# Reshaping a Nanobody Surface Against a Bacterial Metallopeptidase Family Protein

The surface covered here mixes greasy patches with acidic side chains, so a binder must bury oily groups while answering negative charge. The target is a metallopeptidase family protein from Bacteria; the binder is a nanobody, numbered sequentially.

Target sequence: MVNLSQKEFDRMVHLAIRRIPEAIRKQLHNIIITVQRRPSRKLLAELDLPADEPLLGIFQGTPLTERSATVPPLYPDTIFLFQEPLEAMCANLEELQLEIEITVVHEVAHYLGMGEAELAALGYE

Starting nanobody: QVQLQESGGGLVQPGGSLRLSCAASGSRIFVWYKGWYRQPPGKQREWVATIGMHRSHNYADSVKGRFAISRDNAKNTVYLQMNDLKPEDTAVYYCNASLLFLPSWGQGTQVTVSS

Structures and rankings alike are computed: each effect is a model's score for a predicted interface, and no experiment has confirmed any of them.

In the starting model, binder Trp32 packs on and hydrogen-bonds to target His106, while Phe30 covers His106, Glu116 and Leu119. Met53 reaches Ile102 and His106. Framework residues hold the loop side of the site: Tyr37 hydrogen-bonds to Glu53, Trp47 to Asp52 through its backbone, and Trp105 to Asp48.

## Val31→Phe + Pro103→Phe

This mutant ranks far worse than the starting design, which stays the running best. Val31, in CDR1, had no steady target contact; Pro103, in CDR3, packed on Leu47 and Leu49. The model no longer places the mutant reliably, so its contacts can't be read. Two added aromatic rings may be too bulky together, but neither substitution can be singled out.

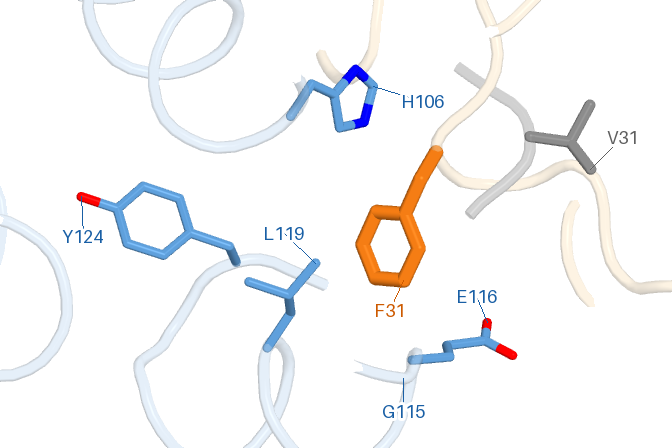
Val31→Phe near target His106, Glu116 and Leu119, with the old side chain gray, the new one orange and target residues blue. Throughout, dashed lines are the polar contacts of just the one model drawn; only those that persist from model to model count as bonds in the text.

## Ile29→Trp + Ser98→Tyr + Leu102→Lys

Ranking about level with the running best, this mutant is not carried forward. Trp29 (CDR1) newly packs on His110 and Gly113, and Tyr98 (CDR3) on Leu47, Leu55 and Ile58. Lys102 (CDR3) loses a marginal touch on Leu47, while Phe101 leaves His110 and Trp105 stops packing on Asp48. The new aromatic contacts are probably offset by these losses.

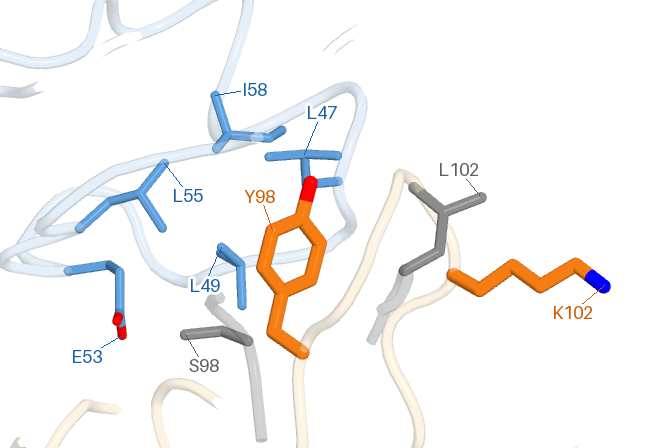
Ser98→Tyr and Leu102→Lys beside target Leu47, Leu55 and Ile58.

## Phe30→Gly + Trp32→Tyr + Leu100→Tyr

The triple mutant ranks better and becomes the running best. In CDR1, Gly30 gives up Phe30's packing, and Tyr32 keeps contact with His106, adds Glu125 and loses the hydrogen bond. In CDR3, residue 100 shifts its packing from Glu107 to His110. A polar aromatic ring plausibly suits this mixed surface, though the three effects can't be separated.

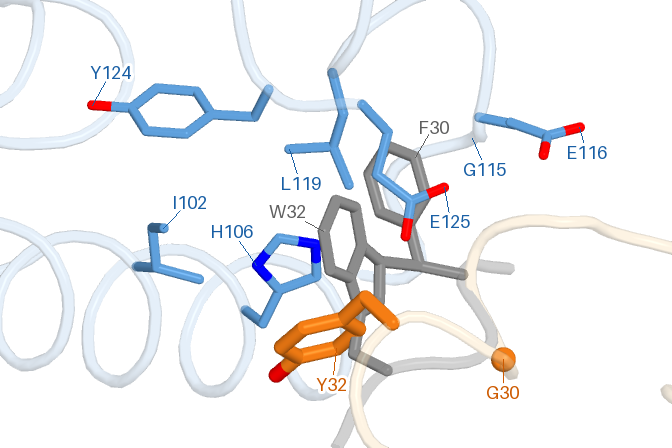
Phe30→Gly and Trp32→Tyr near target His106, Glu116 and Glu125.

## Gly52→Ser + Tyr100→Glu

Another better ranking makes this pair the running best. Gly52, in CDR2, only grazed Met89 and Glu99; Ser52 hydrogen-bonds to Glu99. Glu100 still packs on His110 but brings a negative charge close to acidic Glu107, which should be unfavorable. The serine's new polar contact may compensate, yet the pair was never split.

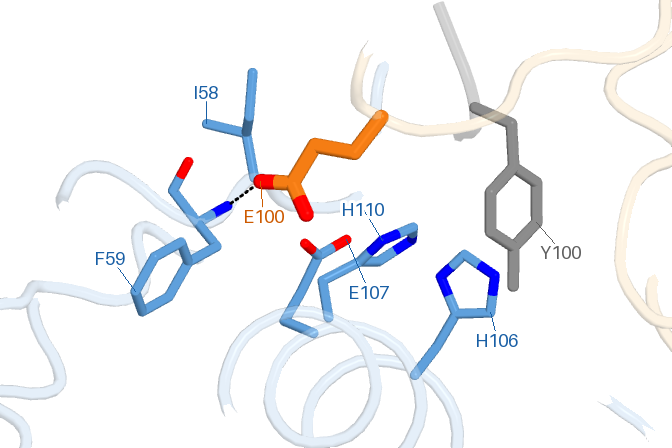
Tyr100→Glu near target Glu107 and His110.

## Arg28→Asn + Val31→Phe

This mutant ranks about the same as the running best, which is kept. Arg28 (CDR1) made a salt bridge with Glu125 and a backbone hydrogen bond to Glu116; Asn28 retains only the latter. Phe31 gains broad packing on Ile102, Val105, His106, Leu119 and Tyr124. Added greasy contact and lost charge pairing may roughly cancel.

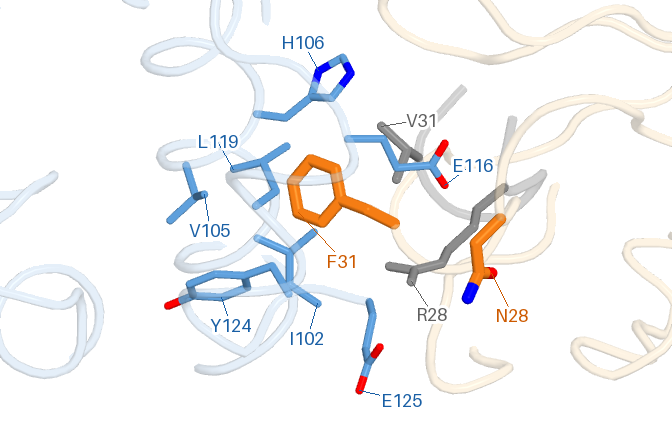
Arg28→Asn and Val31→Phe near target Ile102, His106, Glu116 and Glu125, with the old binder laid onto the new pose.

## Arg28→Asn + Met53→Val + His54→Leu + Pro103→His

Here the mutant ranks far worse, and the running best is unchanged. The binder shifts. Asn28 and His103 make no steady contact, whereas Arg28 had bridged Glu125 and Pro103 had packed on Asp48. In CDR2, Val53 moves from Tyr124 to Ile102 and His106, keeping Glu125, while Leu54 keeps His54's packing on Leu98, Glu99 and Ile102 without its hydrogen bond to Glu99. Asn58 also leaves Ala88 and Met89. The combined loss of polar and packing contacts likely matters; no single culprit is shown.

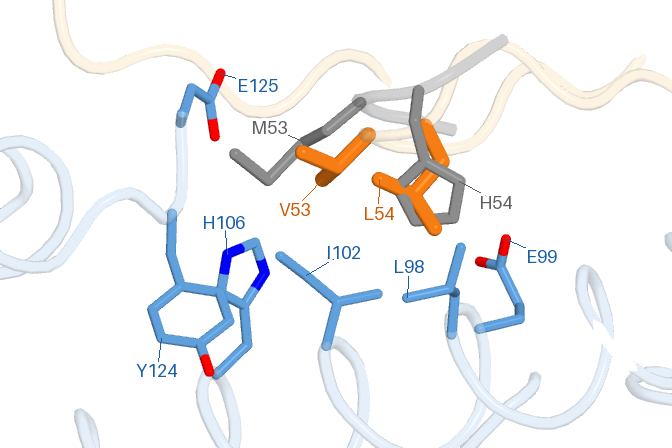
Met53→Val and His54→Leu near target Leu98, Glu99, Ile102 and His106.

## Arg28→Ile + Tyr32→Val + His57→Asn + Glu100→Tyr

This combination ranks far worse and is dropped. Its predicted placement is too uncertain to interpret. Before the change, Arg28 paired with Glu125 and Glu100 packed on His110, while Tyr32 and CDR2's His57 made only marginal contacts. Losing the arginine's positive charge beside an acidic residue may contribute.

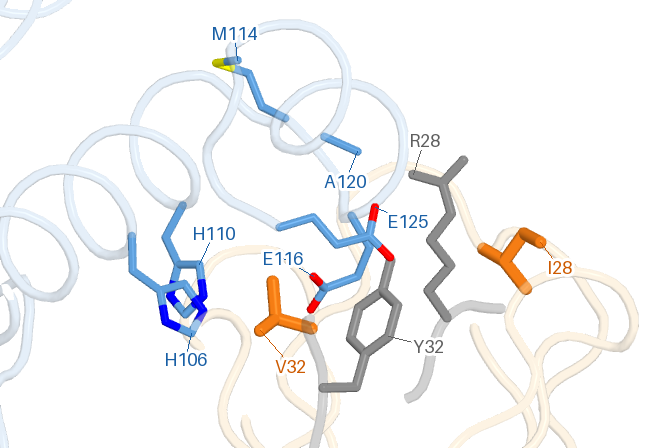
Arg28→Ile and Tyr32→Val near target His106, Glu116 and Glu125.

## Arg28→Asn + Met53→Asn

The running best survives again, as this mutant ranks worse. Asn28 now only brushes Glu116, without the Glu125 salt bridge. Met53 packed on Tyr124 and Glu125; Asn53 instead hydrogen-bonds to His106. The pose moves, and Asn58 loses Met89. One polar contact probably doesn't replace the methionine's greasy surface, although the change at 28 clouds the comparison.

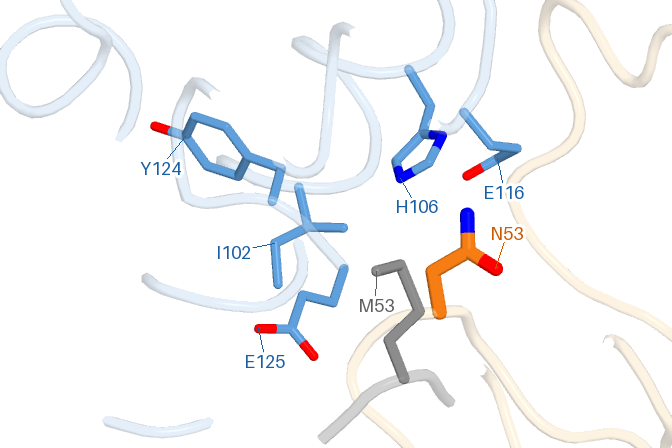
Met53→Asn near target His106, Tyr124 and Glu125.

## His54→Tyr + His57→Met

Both substitutions lie in CDR2, and the mutant ranks far worse, so neither is kept. Tyr54 still packs on Leu98 and Ile102 but loses His54's packing on and hydrogen bond to Glu99. Met57 barely meets Met89, much as His57 did. Trp105 even gains a hydrogen bond to the backbone of Asp48. The lost contact with Glu99 may hurt, but the contacts don't fully explain so large a drop.

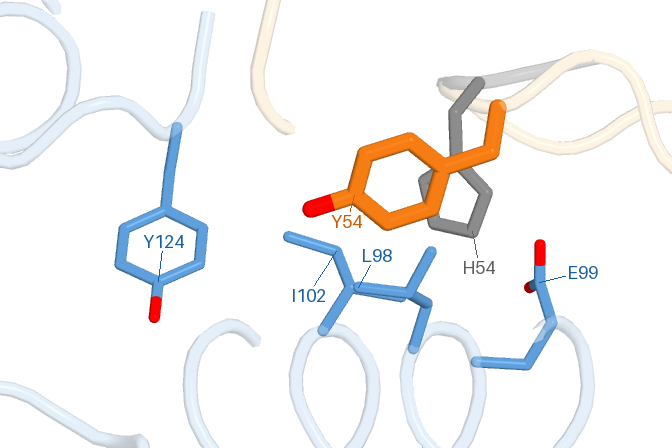
His54→Tyr near target Leu98, Glu99 and Ile102.

## Gly26→Lys + Thr50→Tyr

Far worse again is the ranking, and the running best stands. Position 26, in CDR1, has no steady target contact before or after. In CDR2, Tyr50 packs on Met89 just as Thr50 did, while neighboring Asn58 loses Ala88. The larger ring may crowd this patch, but the contacts leave most of the drop unexplained.

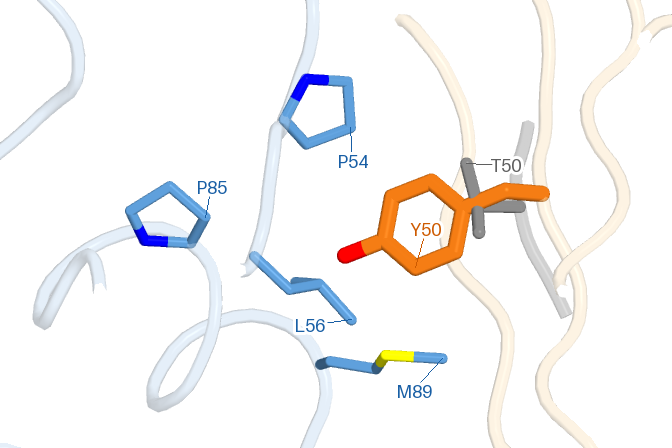
Thr50→Tyr near target Pro54, Pro85 and Met89.

## Lys34→Phe + His54→Tyr + His57→Met + Glu100→Val

This mutant ranks far worse and is discarded; the model gives no dependable placement. Lys34 (CDR1) had no steady contact, but His54 hydrogen-bonded to Glu99 and Glu100 packed on His110. Removing Glu100's charge near Glu107 brings no visible rescue. The tyrosine and methionine already ranked far worse as a pair, so the other two substitutions can't be judged.

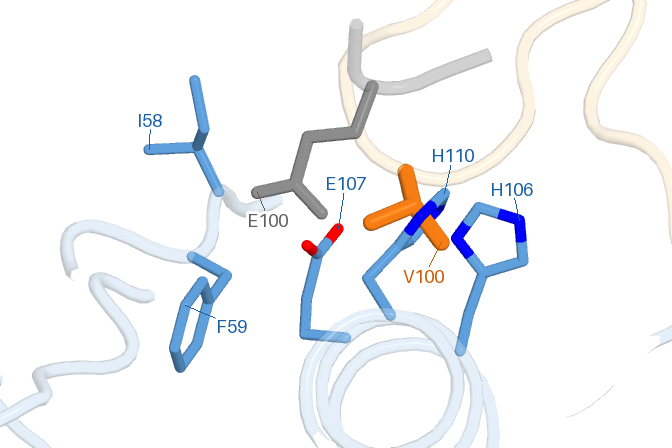
Glu100→Val near target Glu107 and His110, with the variant laid onto the earlier design's pose.

## Ser56→Val + Asn58→Arg

With two CDR2 changes, the mutant ranks far worse and is not adopted. Ser56 packed on Met89 and Glu99, and Asn58 on Ala88 and Met89; the mutant has no trustworthy pose. A charged arginine is a plausible poor fit beside alanine and methionine, though Val56 may share the blame.

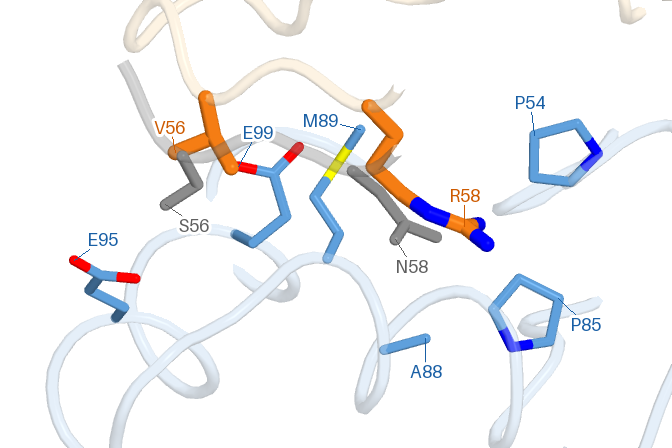
Ser56→Val and Asn58→Arg near target Ala88, Met89 and Glu99.

## His54→Leu + Ser98→Lys + Phe101→Ser + Pro103→Phe

This mutant ranks better and becomes the running best. Leu54 keeps the packing on Leu98, Glu99 and Ile102 while giving up the hydrogen bond. In CDR3, Lys98 forms a salt bridge with Glu107 and packs on Leu55; Phe103 covers Leu47, Leu49 and Leu55; Ser101 makes only glancing contacts. Opposite charge and greasy packing both suit their new neighbors, but the gain belongs to the group.

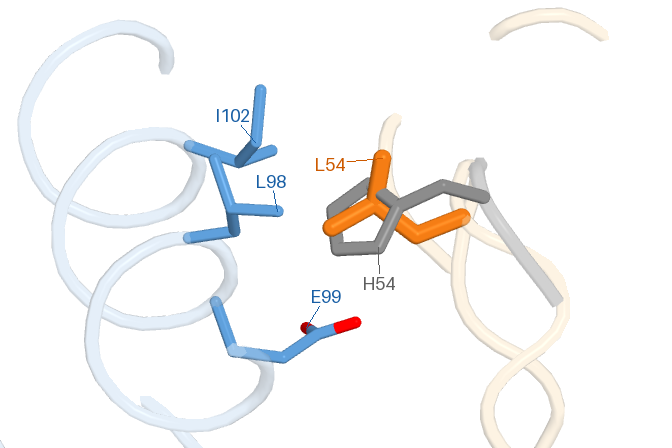
His54→Leu near target Leu98, Glu99 and Ile102.

## Arg28→Asn + Asn58→Leu

Ranking better, this pair is carried forward as the running best. Asn28 loses the remaining backbone hydrogen bond to Glu116. Leu58 turns a faint touch into packing on Pro54, Ala88 and Met89, and Ser52 also packs on Met89. Met53 leaves Tyr124 and Glu125, and Ser56 loses a hydrogen bond to Glu99. Greasy leucine matches its greasy neighbors, a likely source of the gain.

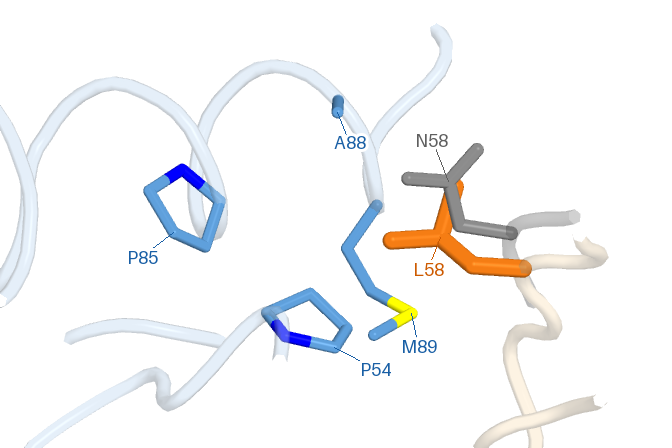
Asn58→Leu near target Pro54, Ala88 and Met89.

## Ser52→Asn + Leu54→Arg + Leu58→Tyr + Asn96→Gln

The running best holds, because this mutant ranks far worse. Asn52 keeps the Glu99 hydrogen bond and swaps Met89 for Ile102. Arg54 gains a salt bridge with Glu101 but leaves Leu98 and Glu99. Tyr58 hydrogen-bonds to Glu99 yet loses Pro54 and Ala88. Gln96, in CDR3, still barely meets Leu49. The pose shifts, and Trp105 drops its hydrogen bond to the Asp48 backbone. New polar contacts apparently don't repay the lost greasy packing.

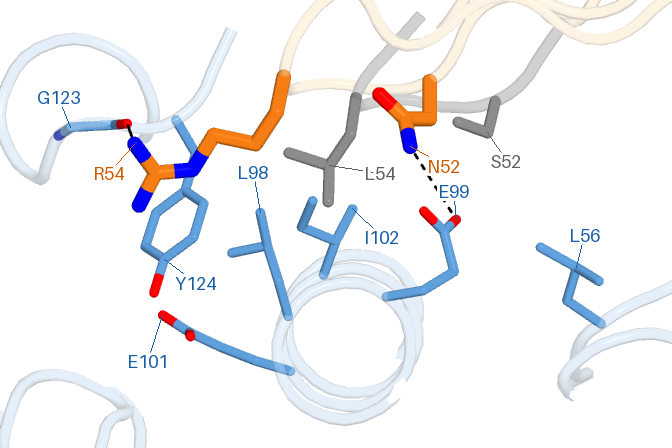
Ser52→Asn and Leu54→Arg near target Leu98, Glu99, Glu101 and Ile102.

## Val31→Phe + Leu99→Phe

This mutant ranks about the same, so the running best stays in place. Val31 merely grazed Glu116, and Phe31 has no steady contact; CDR3's residue 99 has none before or after. Trp105 loses packing on Pro50. Extra aromatic bulk probably adds little where it meets no target surface.

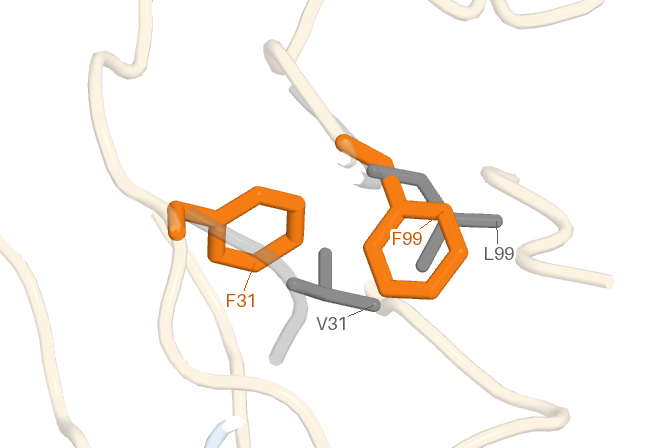
Val31→Phe and Leu99→Phe, with the old binder laid onto the new pose and no target residue close enough to draw.

## The overall best design

The overall best is the mutant that introduced Arg28→Asn + Asn58→Leu on top of the earlier accepted changes. It ranks far better than the starting design, with a confidently predicted interface.

Final nanobody: QVQLQESGGGLVQPGGSLRLSCAASGSNIGVYYKGWYRQPPGKQREWVATISMLRSHLYADSVKGRFAISRDNAKNTVYLQMNDLKPEDTAVYYCNAKLESLFSWGQGTQVTVSS

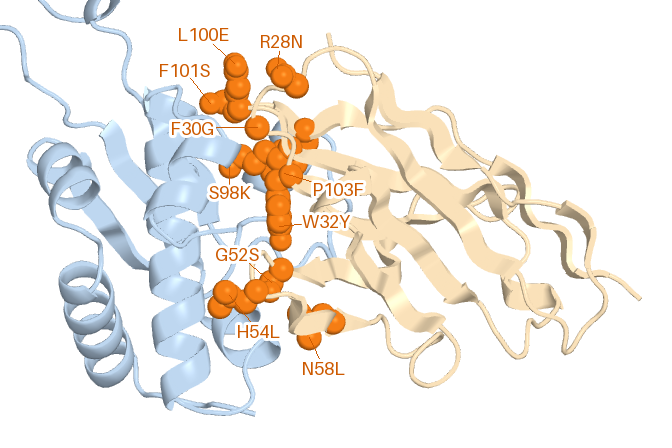
The whole final complex, with the target pale blue, the binder pale orange and side chains that differ from the start as orange spheres.

## What this target wants from a binder

The predictions favor greasy, well-fitted side chains in CDR2. Leu54 suits Leu98 and Ile102, and Leu58 suits Pro54, Ala88 and Met89; mutants with tyrosine or arginine at either position rank far worse, always alongside other changes. Met53 serves Ile102 and His106, and neither valine nor asparagine there appears in an improved design. Ser52 offers a small polar partner for Glu99.

In CDR3, the predictions favor a positive charge at 98 to meet Glu107 and an aromatic ring at 103 to cover Leu47, Leu49 and Leu55. Phe103 depends on context, since it also appears in a far worse mutant. Glu100 is tolerated rather than explained, given its closeness to Glu107.

In CDR1, Tyr32 keeps contact with His106, while Arg28 proves dispensable in some settings despite its early salt bridge. Phe31 never brings a gain. The framework anchors deserve preserving: Tyr37 for Glu53, Trp47 for Asp52 and Pro54, and Trp105 for Asp48. Above all, avoid trading greasy packing for isolated polar contacts, and avoid bulk where CDR2 already fits closely.